Designing a minibinder for a J domain-containing protein

The target is a J domain-containing protein from Gammaproteobacteria.

Target sequence, possibly a single domain: MEKFSWLLMDSDKLEESFQELRILVPKELGLEGLLTIDRKEDLLKVIDSYRKSVEFYSKDKYFISEKRKLAFLLKKHEKGVFDKELGITKKHYIDKVAAKEWKAKLAKEFHPDKNQGDTSLDYDEITSYINKIYNRMVGKA

Starting binder sequence: SEDEEAEKEEKELMKEVDDFLGPKMKELYLKVADINFKLAKNLTPKVQVEILKRVFDFYKERFG

Predicted structure:
Amino acid sequence: MEKFSWLLMDSDKLEESFQELRILVPKELGLEGLLTIDRKEDLLKVIDSYRKSVEFYSKDKYFISEKRKLAFLLKKHEKGVFDKELGITKKHYIDKVAAKEWKAKLAKEFHPDKNQGDTSLDYDEITSYINKIYNRMVGKA
Amino acid sequence: SEDEEAEKEEKELMKEVDDFLGPKMKELYLKVADINFKLAKNLTPKVQVEILKRVFDFYKERFG
Repeated sequence: MEKFSWLLMDSDKLEESFQELRILVPKELGLEGLLTIDRKEDLLKVIDSYRKSVEFYSKDKYFISEKRKLAFLLKKHEKGVFDKELGITKKHYIDKVAAKEWKAKLAKEFHPDKNQGDTSLDYDEITSYINKIYNRMVGKA
Repeated sequence: SEDEEAEKEEKELMKEVDDFLGPKMKELYLKVADINFKLAKNLTPKVQVEILKRVFDFYKERFG
């Protein structure tokens, strides 16, 4: 049985497998000996809670965190698409001070010094998108 | 004390959680942890931190 297979079992299968799963689920979670699952309701509550996390991740794969949402939107920004979501207004296109403040805020968020332990994002690439958007704001293309 | 050490470990863990999870996913993470707390055989501060670590391990393994 593949690890976490109980995330995909329907209610009938969960009920049939209760005696096996009440032991297997805590074991696979690294909680063996710490949890007591005596009732089918207990098992279902545990499983459902982890399912909700998986369901949320599946719907919003790139958006586990606000930082990853911002990284995705920065990458996909073209011709003002996602301006609102990136905190960009018409002022940023006409006021160079505002544009510079926006750039500084985003660059600080994605600066390598603040993200040294995170290899899941390409911070050099993200920084290049921030600069590209800033250049559009101030007319450098 | 063991309780003070567990509290320190929890604070350090929450820094890692905040770095990895956004607000909505952290809310779900904490709800998952609470359900596991209610099923713990003996919920001491040390066990509470262990549960938090193991739930976070699931998130890192599954979503990392």

All structures and binding outcomes here come from computation, not measurement.

1. Problem: What does Ile35Val do in the binder's second helix? Solution: Predicted affinity rises, and the swap is kept. Both side chains rest against target Lys45 and Val46, so the contacts do not explain the gain. Valine, one carbon smaller, may fit more easily here.

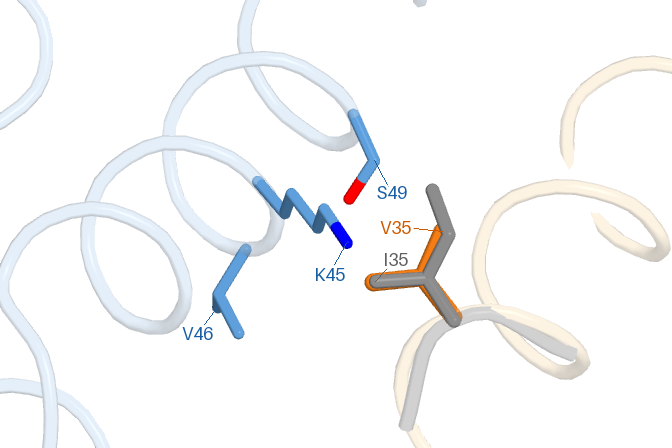
Ile35Val beside target Lys45, Val46 and Ser49, with the old side chain gray, the new one orange and target residues blue. Each close-up shows one of several predicted models, with close polar atoms joined by dashes; the description keeps to bonds found in a majority of the models.

2. Problem: How does Arg54Val, in the binder's third helix, compare with the running best? Solution: It scores far below and is dropped. Arginine lies against target Gly30 and Leu31 and hydrogen-bonds to the Gly30 backbone. Valine keeps both neighbors without the bond. It also gives up length and positive charge, either of which may matter.

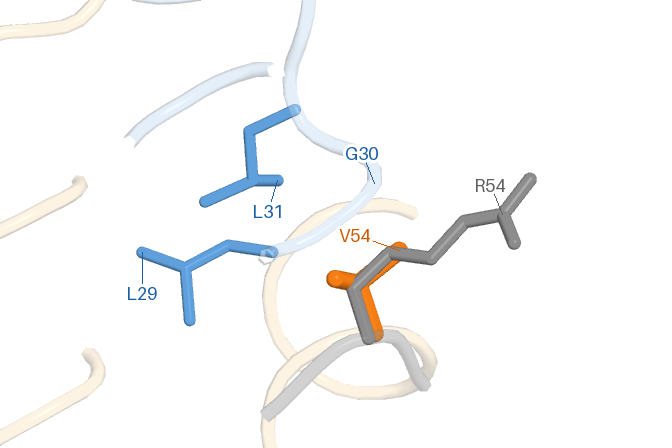
Arg54Val beside target Leu29, Gly30 and Leu31.

3. Problem: What about Arg54Lys, together with Lys31Gln in the second helix? Solution: Predicted affinity is higher, and both swaps carry forward. Binder position 31 has no stable target contact before or after. Binder Lys54 meets target Gly30 and Leu31 without arginine's hydrogen bond, so that bond appears dispensable. A long, positive side chain may be what suits this spot, though neither swap can claim the gain alone.

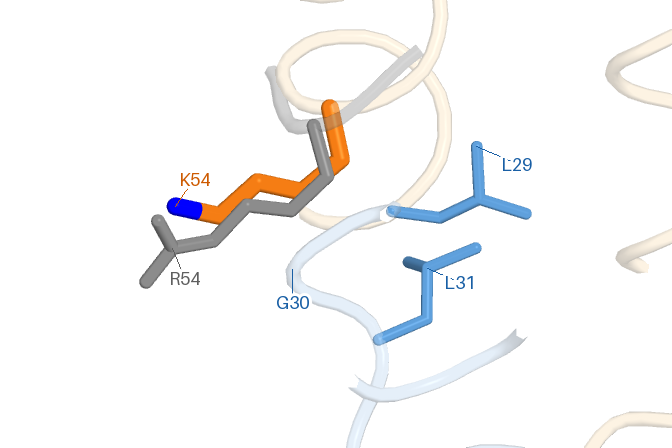
Arg54Lys beside target Leu29, Gly30 and Leu31.

4. Problem: What follows from Gly22Asp and Pro23Glu, where a binder loop enters the second helix? Solution: Predicted affinity falls sharply, and the pair is discarded. Binder Gly22 only grazes target Ile64, and Pro23 has no steady partner, yet the variant cannot be placed reliably on the target. Glycine and proline may shape a turn that the acidic replacements disturb.

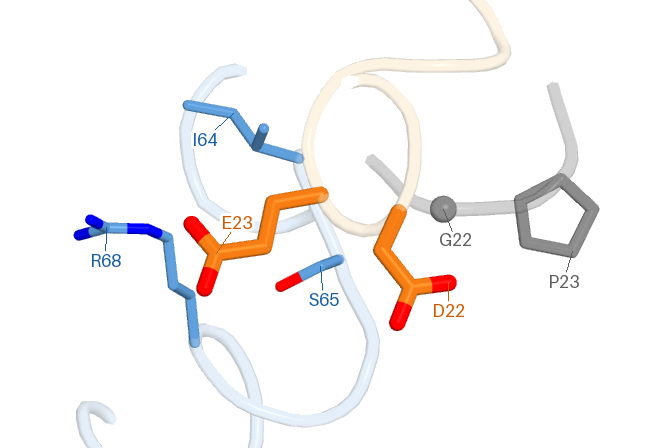
Gly22Asp and Pro23Glu overlaid on the earlier pose, with target Ile64, Ser65 and Arg68.

5. Problem: How does the binder fare with Ala40Gly in a loop and Phe58Trp in the third helix? Solution: The pair is predicted to be very harmful and is rejected. Binder Ala40 brushes target Leu34 and Leu35, while Phe58 nestles among target Phe4, Leu7, Tyr50 and Val54. The variant has no dependable pose. Tryptophan may overfill that hydrophobic pocket, or glycine may loosen the loop.

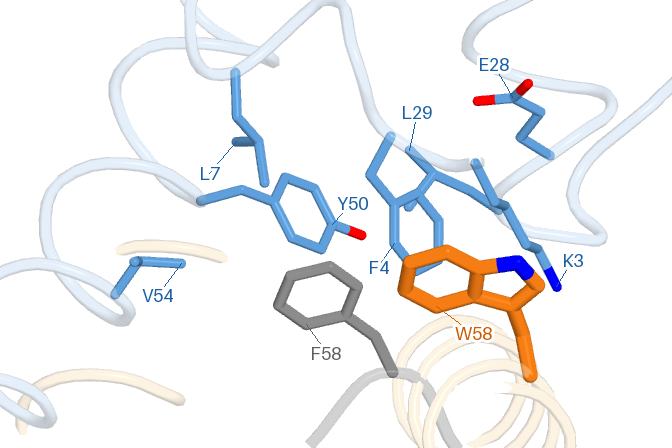
Phe58Trp overlaid on the earlier pose, with target residues including Phe4, Leu7, Tyr50 and Val54.

6. Problem: What happens with Asp19Leu in the first helix and Glu61Ala in the third? Solution: Predicted affinity is lower, so neither stays. Binder Leu19 gains a contact with target Gly117, but Ala61 loses glutamate's salt bridge to target Lys3 and its packing against Phe4. That loss plausibly outweighs the new contact.

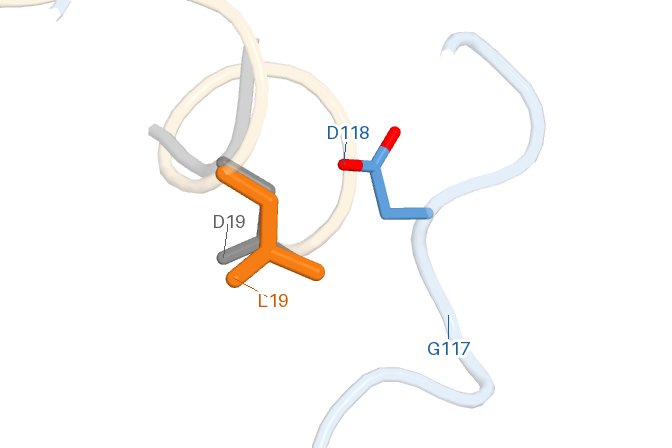
Asp19Leu beside target Gly117 and Asp118.

7. Problem: Where do Glu50Asp and Tyr59Glu, both in the third helix, leave the design? Solution: The variant scores far below the running best and is set aside. Binder Glu50 normally leans on target Leu34, and Tyr59 both touches and hydrogen-bonds to target Ser53. The new pose is too uncertain to read. Trading a ring for a charge may be costly, but the shorter acid could contribute too.

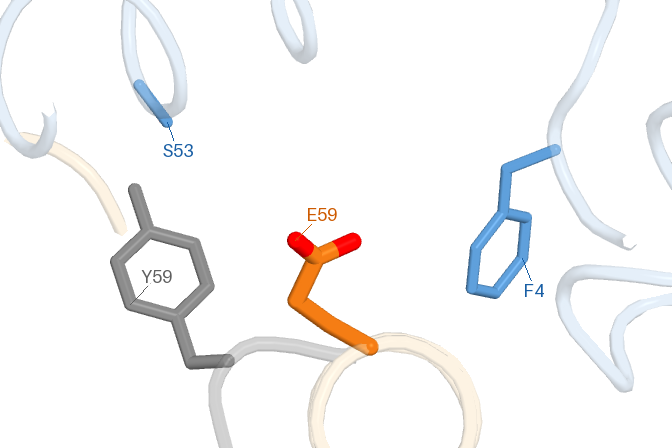
Tyr59Glu overlaid on the earlier pose, with target Phe4 and Ser53.

8. Problem: What is the effect of the loop swap Leu21Thr combined with Val35Tyr? Solution: Predicted affinity falls, and the running best stands. Binder Thr21 meets target Ile64 more fully than leucine does, and binder Leu28 and Leu39 add contacts. However, Tyr35 loses target Lys45 and Val46, keeping only Ser49. Its ring may be too large for valine's place.

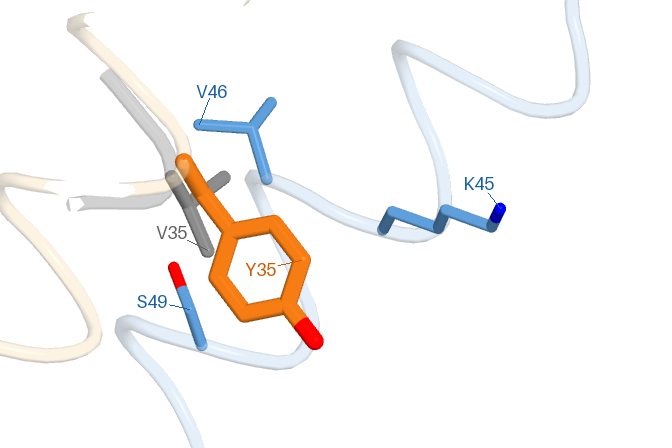
Val35Tyr beside target Lys45, Val46 and Ser49.

9. Problem: What comes of Leu21Phe with the second-helix swap Val32Thr? Solution: Predicted affinity is much lower, and both are dropped. Binder position 21 loses its faint contact with target Ile64, and binder Glu61 leaves target Phe4. Thr32 retains valine's packing against target Ser49 and Tyr50 and adds a hydrogen bond to the Ser49 backbone. Burying a hydroxyl may cost more than that bond repays, though phenylalanine could also be responsible.

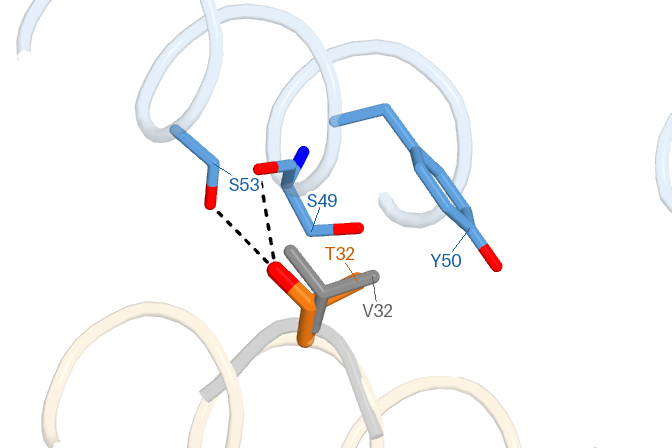
Val32Thr beside target Ser49, Tyr50 and Ser53.

10. Problem: How does Arg62Ile, late in the third helix, perform? Solution: Predicted affinity is about unchanged, and the swap is not adopted. Arginine skims target Leu7 and Val54, whereas isoleucine settles against target Phe4. Binder Phe63 meanwhile loses target Ser53, so the changes may offset each other.

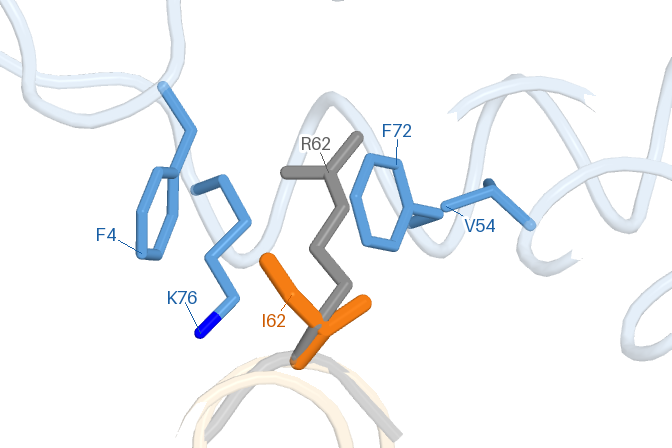
Arg62Ile with the old binder overlaid on the new pose, near target Phe4, Val54, Phe72 and Lys76.

11. Problem: What do Asn36Leu in the second helix and Gly64Gln at the binder's end do? Solution: The pair is predicted to be helpful and joins the running best. Asparagine touches target Leu35 and hydrogen-bonds to Tyr50. Leucine exchanges that bond for packing across target Leu31, Leu35, Val46 and Tyr50, while binder Gln64 merely brushes target Tyr57. Filling this hydrophobic patch seems the likelier cause, although no variant isolates it.

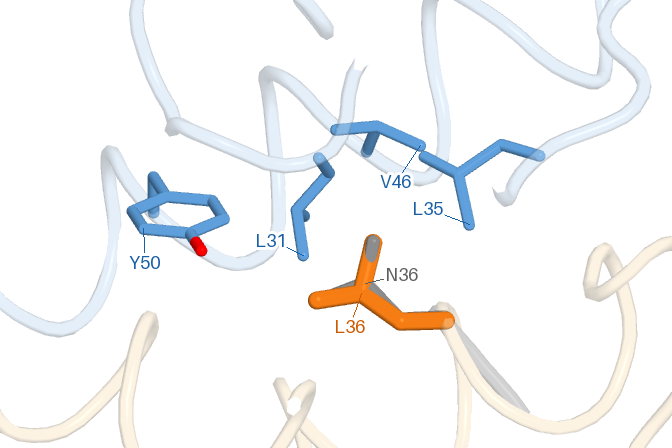
Asn36Leu beside target Leu31, Leu35, Val46 and Tyr50.

12. Problem: What does Val35Phe do on its own? Solution: It scores below the running best, so valine stays. The ring still reaches target Lys45 and Val46, but neighboring binder Leu36 loses target Leu31. Together with the tyrosine variant, this suggests that aromatic bulk here disturbs the local fit.

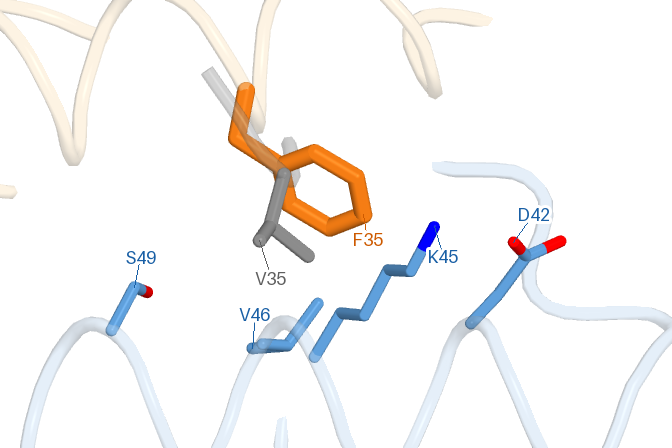
Val35Phe beside target Asp42, Lys45, Val46 and Ser49.

13. Problem: How do Val35Ile and Arg62Met fare together? Solution: They are predicted to be harmless but bring no clear gain, so neither is kept. Binder Ile35 holds target Lys45 and Val46 as valine does, and binder Met62 and Glu61 pack against target Phe4. Valine's earlier advantage may depend on its surroundings or be balanced here by methionine.

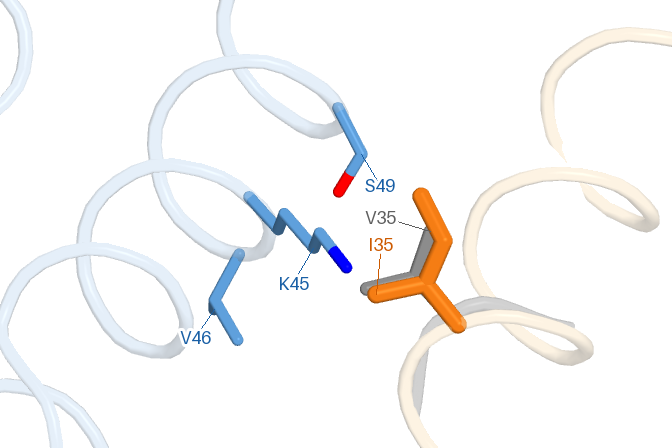
Val35Ile beside target Lys45, Val46 and Ser49.

14. Problem: What happens with Phe63Trp in the binder's tail? Solution: It scores about level with the running best, which is retained. Phenylalanine touches target Ser53, Val54 and Tyr57, while tryptophan keeps only Tyr57, and binder Glu50 loses target Leu34. The contacts do not explain why these losses cost so little.

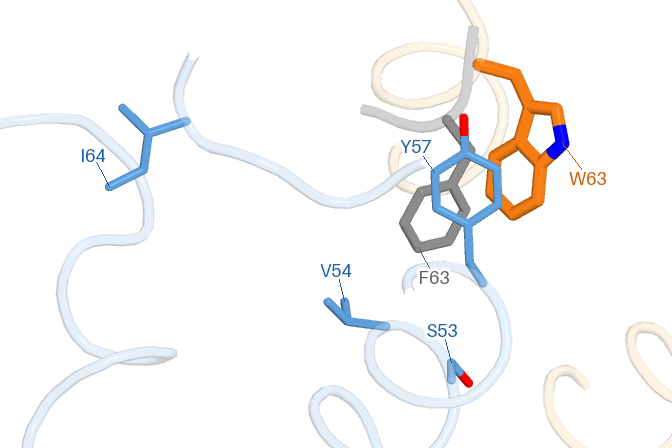
Phe63Trp beside target Ser53, Val54, Tyr57 and Ile64.

15. Problem: What results from the loop swaps Leu21Tyr and Ala40Tyr? Solution: Predicted affinity falls, and both are left behind. Binder position 21 loses its light target contacts. Tyr40 goes beyond alanine's glancing touch, packing against target Leu34 and Leu35 and hydrogen-bonding to their backbone. Yet binder Leu39 loses its backbone bond to target Thr36, and binder Leu36 and Lys41 lose target Tyr50 and Gly33, respectively. The new ring may displace more useful interactions.

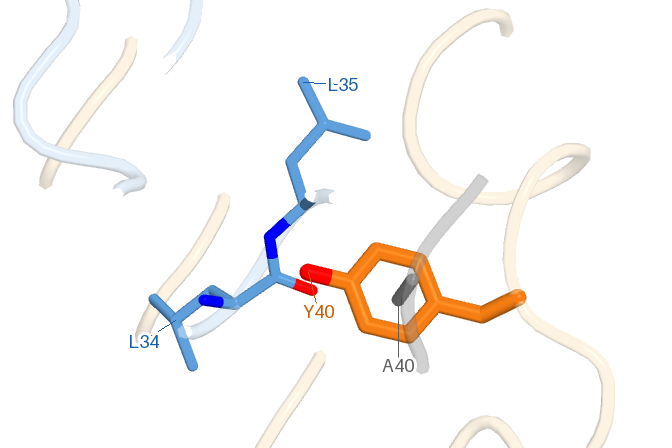
Ala40Tyr beside target Leu34 and Leu35.

16. Problem: How does the design respond to Met25Leu and Leu28Val in the second helix? Solution: Predicted affinity holds roughly steady, and the running best stays. Both positions still touch target Phe56. Binder Leu25 adds target Tyr57, and Val28 trades target Lys52 for Ser53. This aromatic surface seems to accept different nonpolar partners.

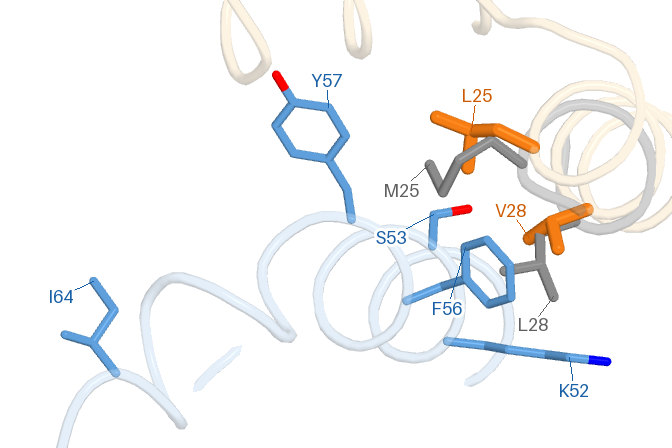
Met25Leu and Leu28Val beside target Lys52, Ser53, Phe56, Tyr57 and Ile64.

17. Problem: What about Ser1Asn at the binder's start, paired with Arg62Met? Solution: Predicted affinity hardly moves, and neither swap is taken up. Binder position 1 has no lasting target contact either way. Met62 replaces arginine's light contacts with packing against target Phe4 and Phe72, again suggesting that extra hydrophobic contact here adds little.

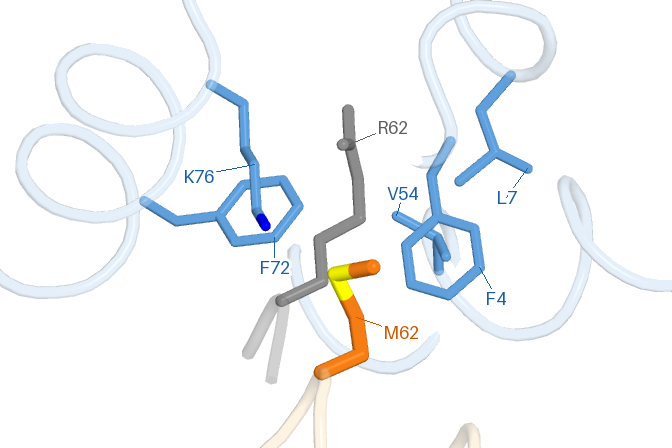
Arg62Met beside target Phe4, Leu7, Val54, Phe72 and Lys76.

18. Problem: What do Pro23Met and Lys24Ile do at the start of the second helix? Solution: They are predicted to be very harmful and are discarded. The binder shifts on the target. Its position 23 goes from grazing target Glu66 to lying against Phe72 and Phe82, while position 24 loses target Phe56. Losing either proline's rigidity or lysine's packing may unseat the helix.

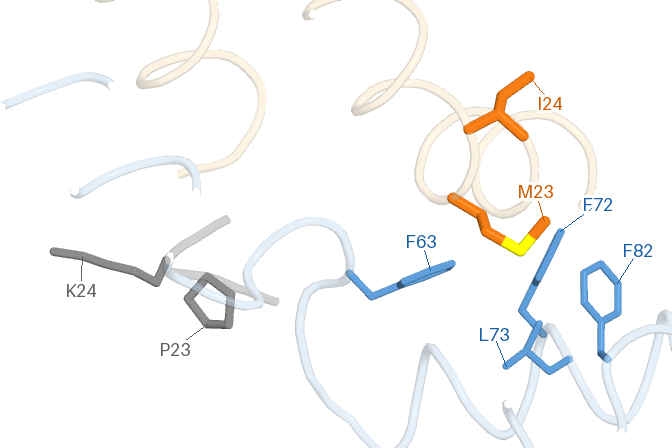
Pro23Met and Lys24Ile with the old binder overlaid on the new pose, near target Phe63, Phe72, Leu73 and Phe82.

The best design overall is variant 11, carrying Lys31Gln, Ile35Val, Asn36Leu, Arg54Lys and Gly64Gln. Its predicted affinity is far higher than the starting binder's, and its interface is modelled with confidence.

Final binder sequence: SEDEEAEKEEKELMKEVDDFLGPKMKELYLQVADVLFKLAKNLTPKVQVEILKKVFDFYKERFQ

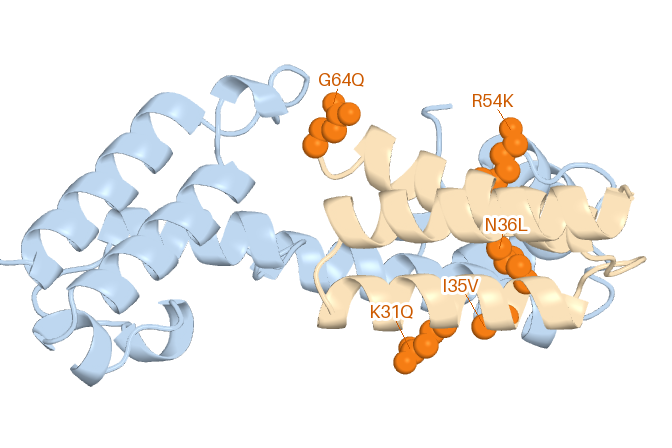
The final complex, with the target pale blue, the binder pale orange and side chains that differ from the start as orange spheres.

For this target, the predictions favor a largely hydrophobic face on the binder's second and third helices. In the second, they favor nonpolar side chains at 25 and 28 against target Phe56, valine at 32 against target Ser49 and Tyr50, a compact branched residue at 35, and leucine at 36 in the patch around target Leu35. In the third, they favor a long, positive residue at 54 beside target Gly30 and Leu31, phenylalanine at 58 among target Phe4, Tyr50 and Val54, and tyrosine at 59 against target Ser53.

The predictions also favor keeping binder Gly22, Pro23, Lys24 and Glu61, along with the backbone bonds from binder Leu39 and Lys41 to target Thr36 and Leu34. Binder positions 62 and 63 appear more forgiving. The swaps to avoid are aromatics at 35 and valine at 54 and, less certainly because they come only in pairs, threonine at 32, tyrosine at 40, tryptophan at 58 and glutamate at 59.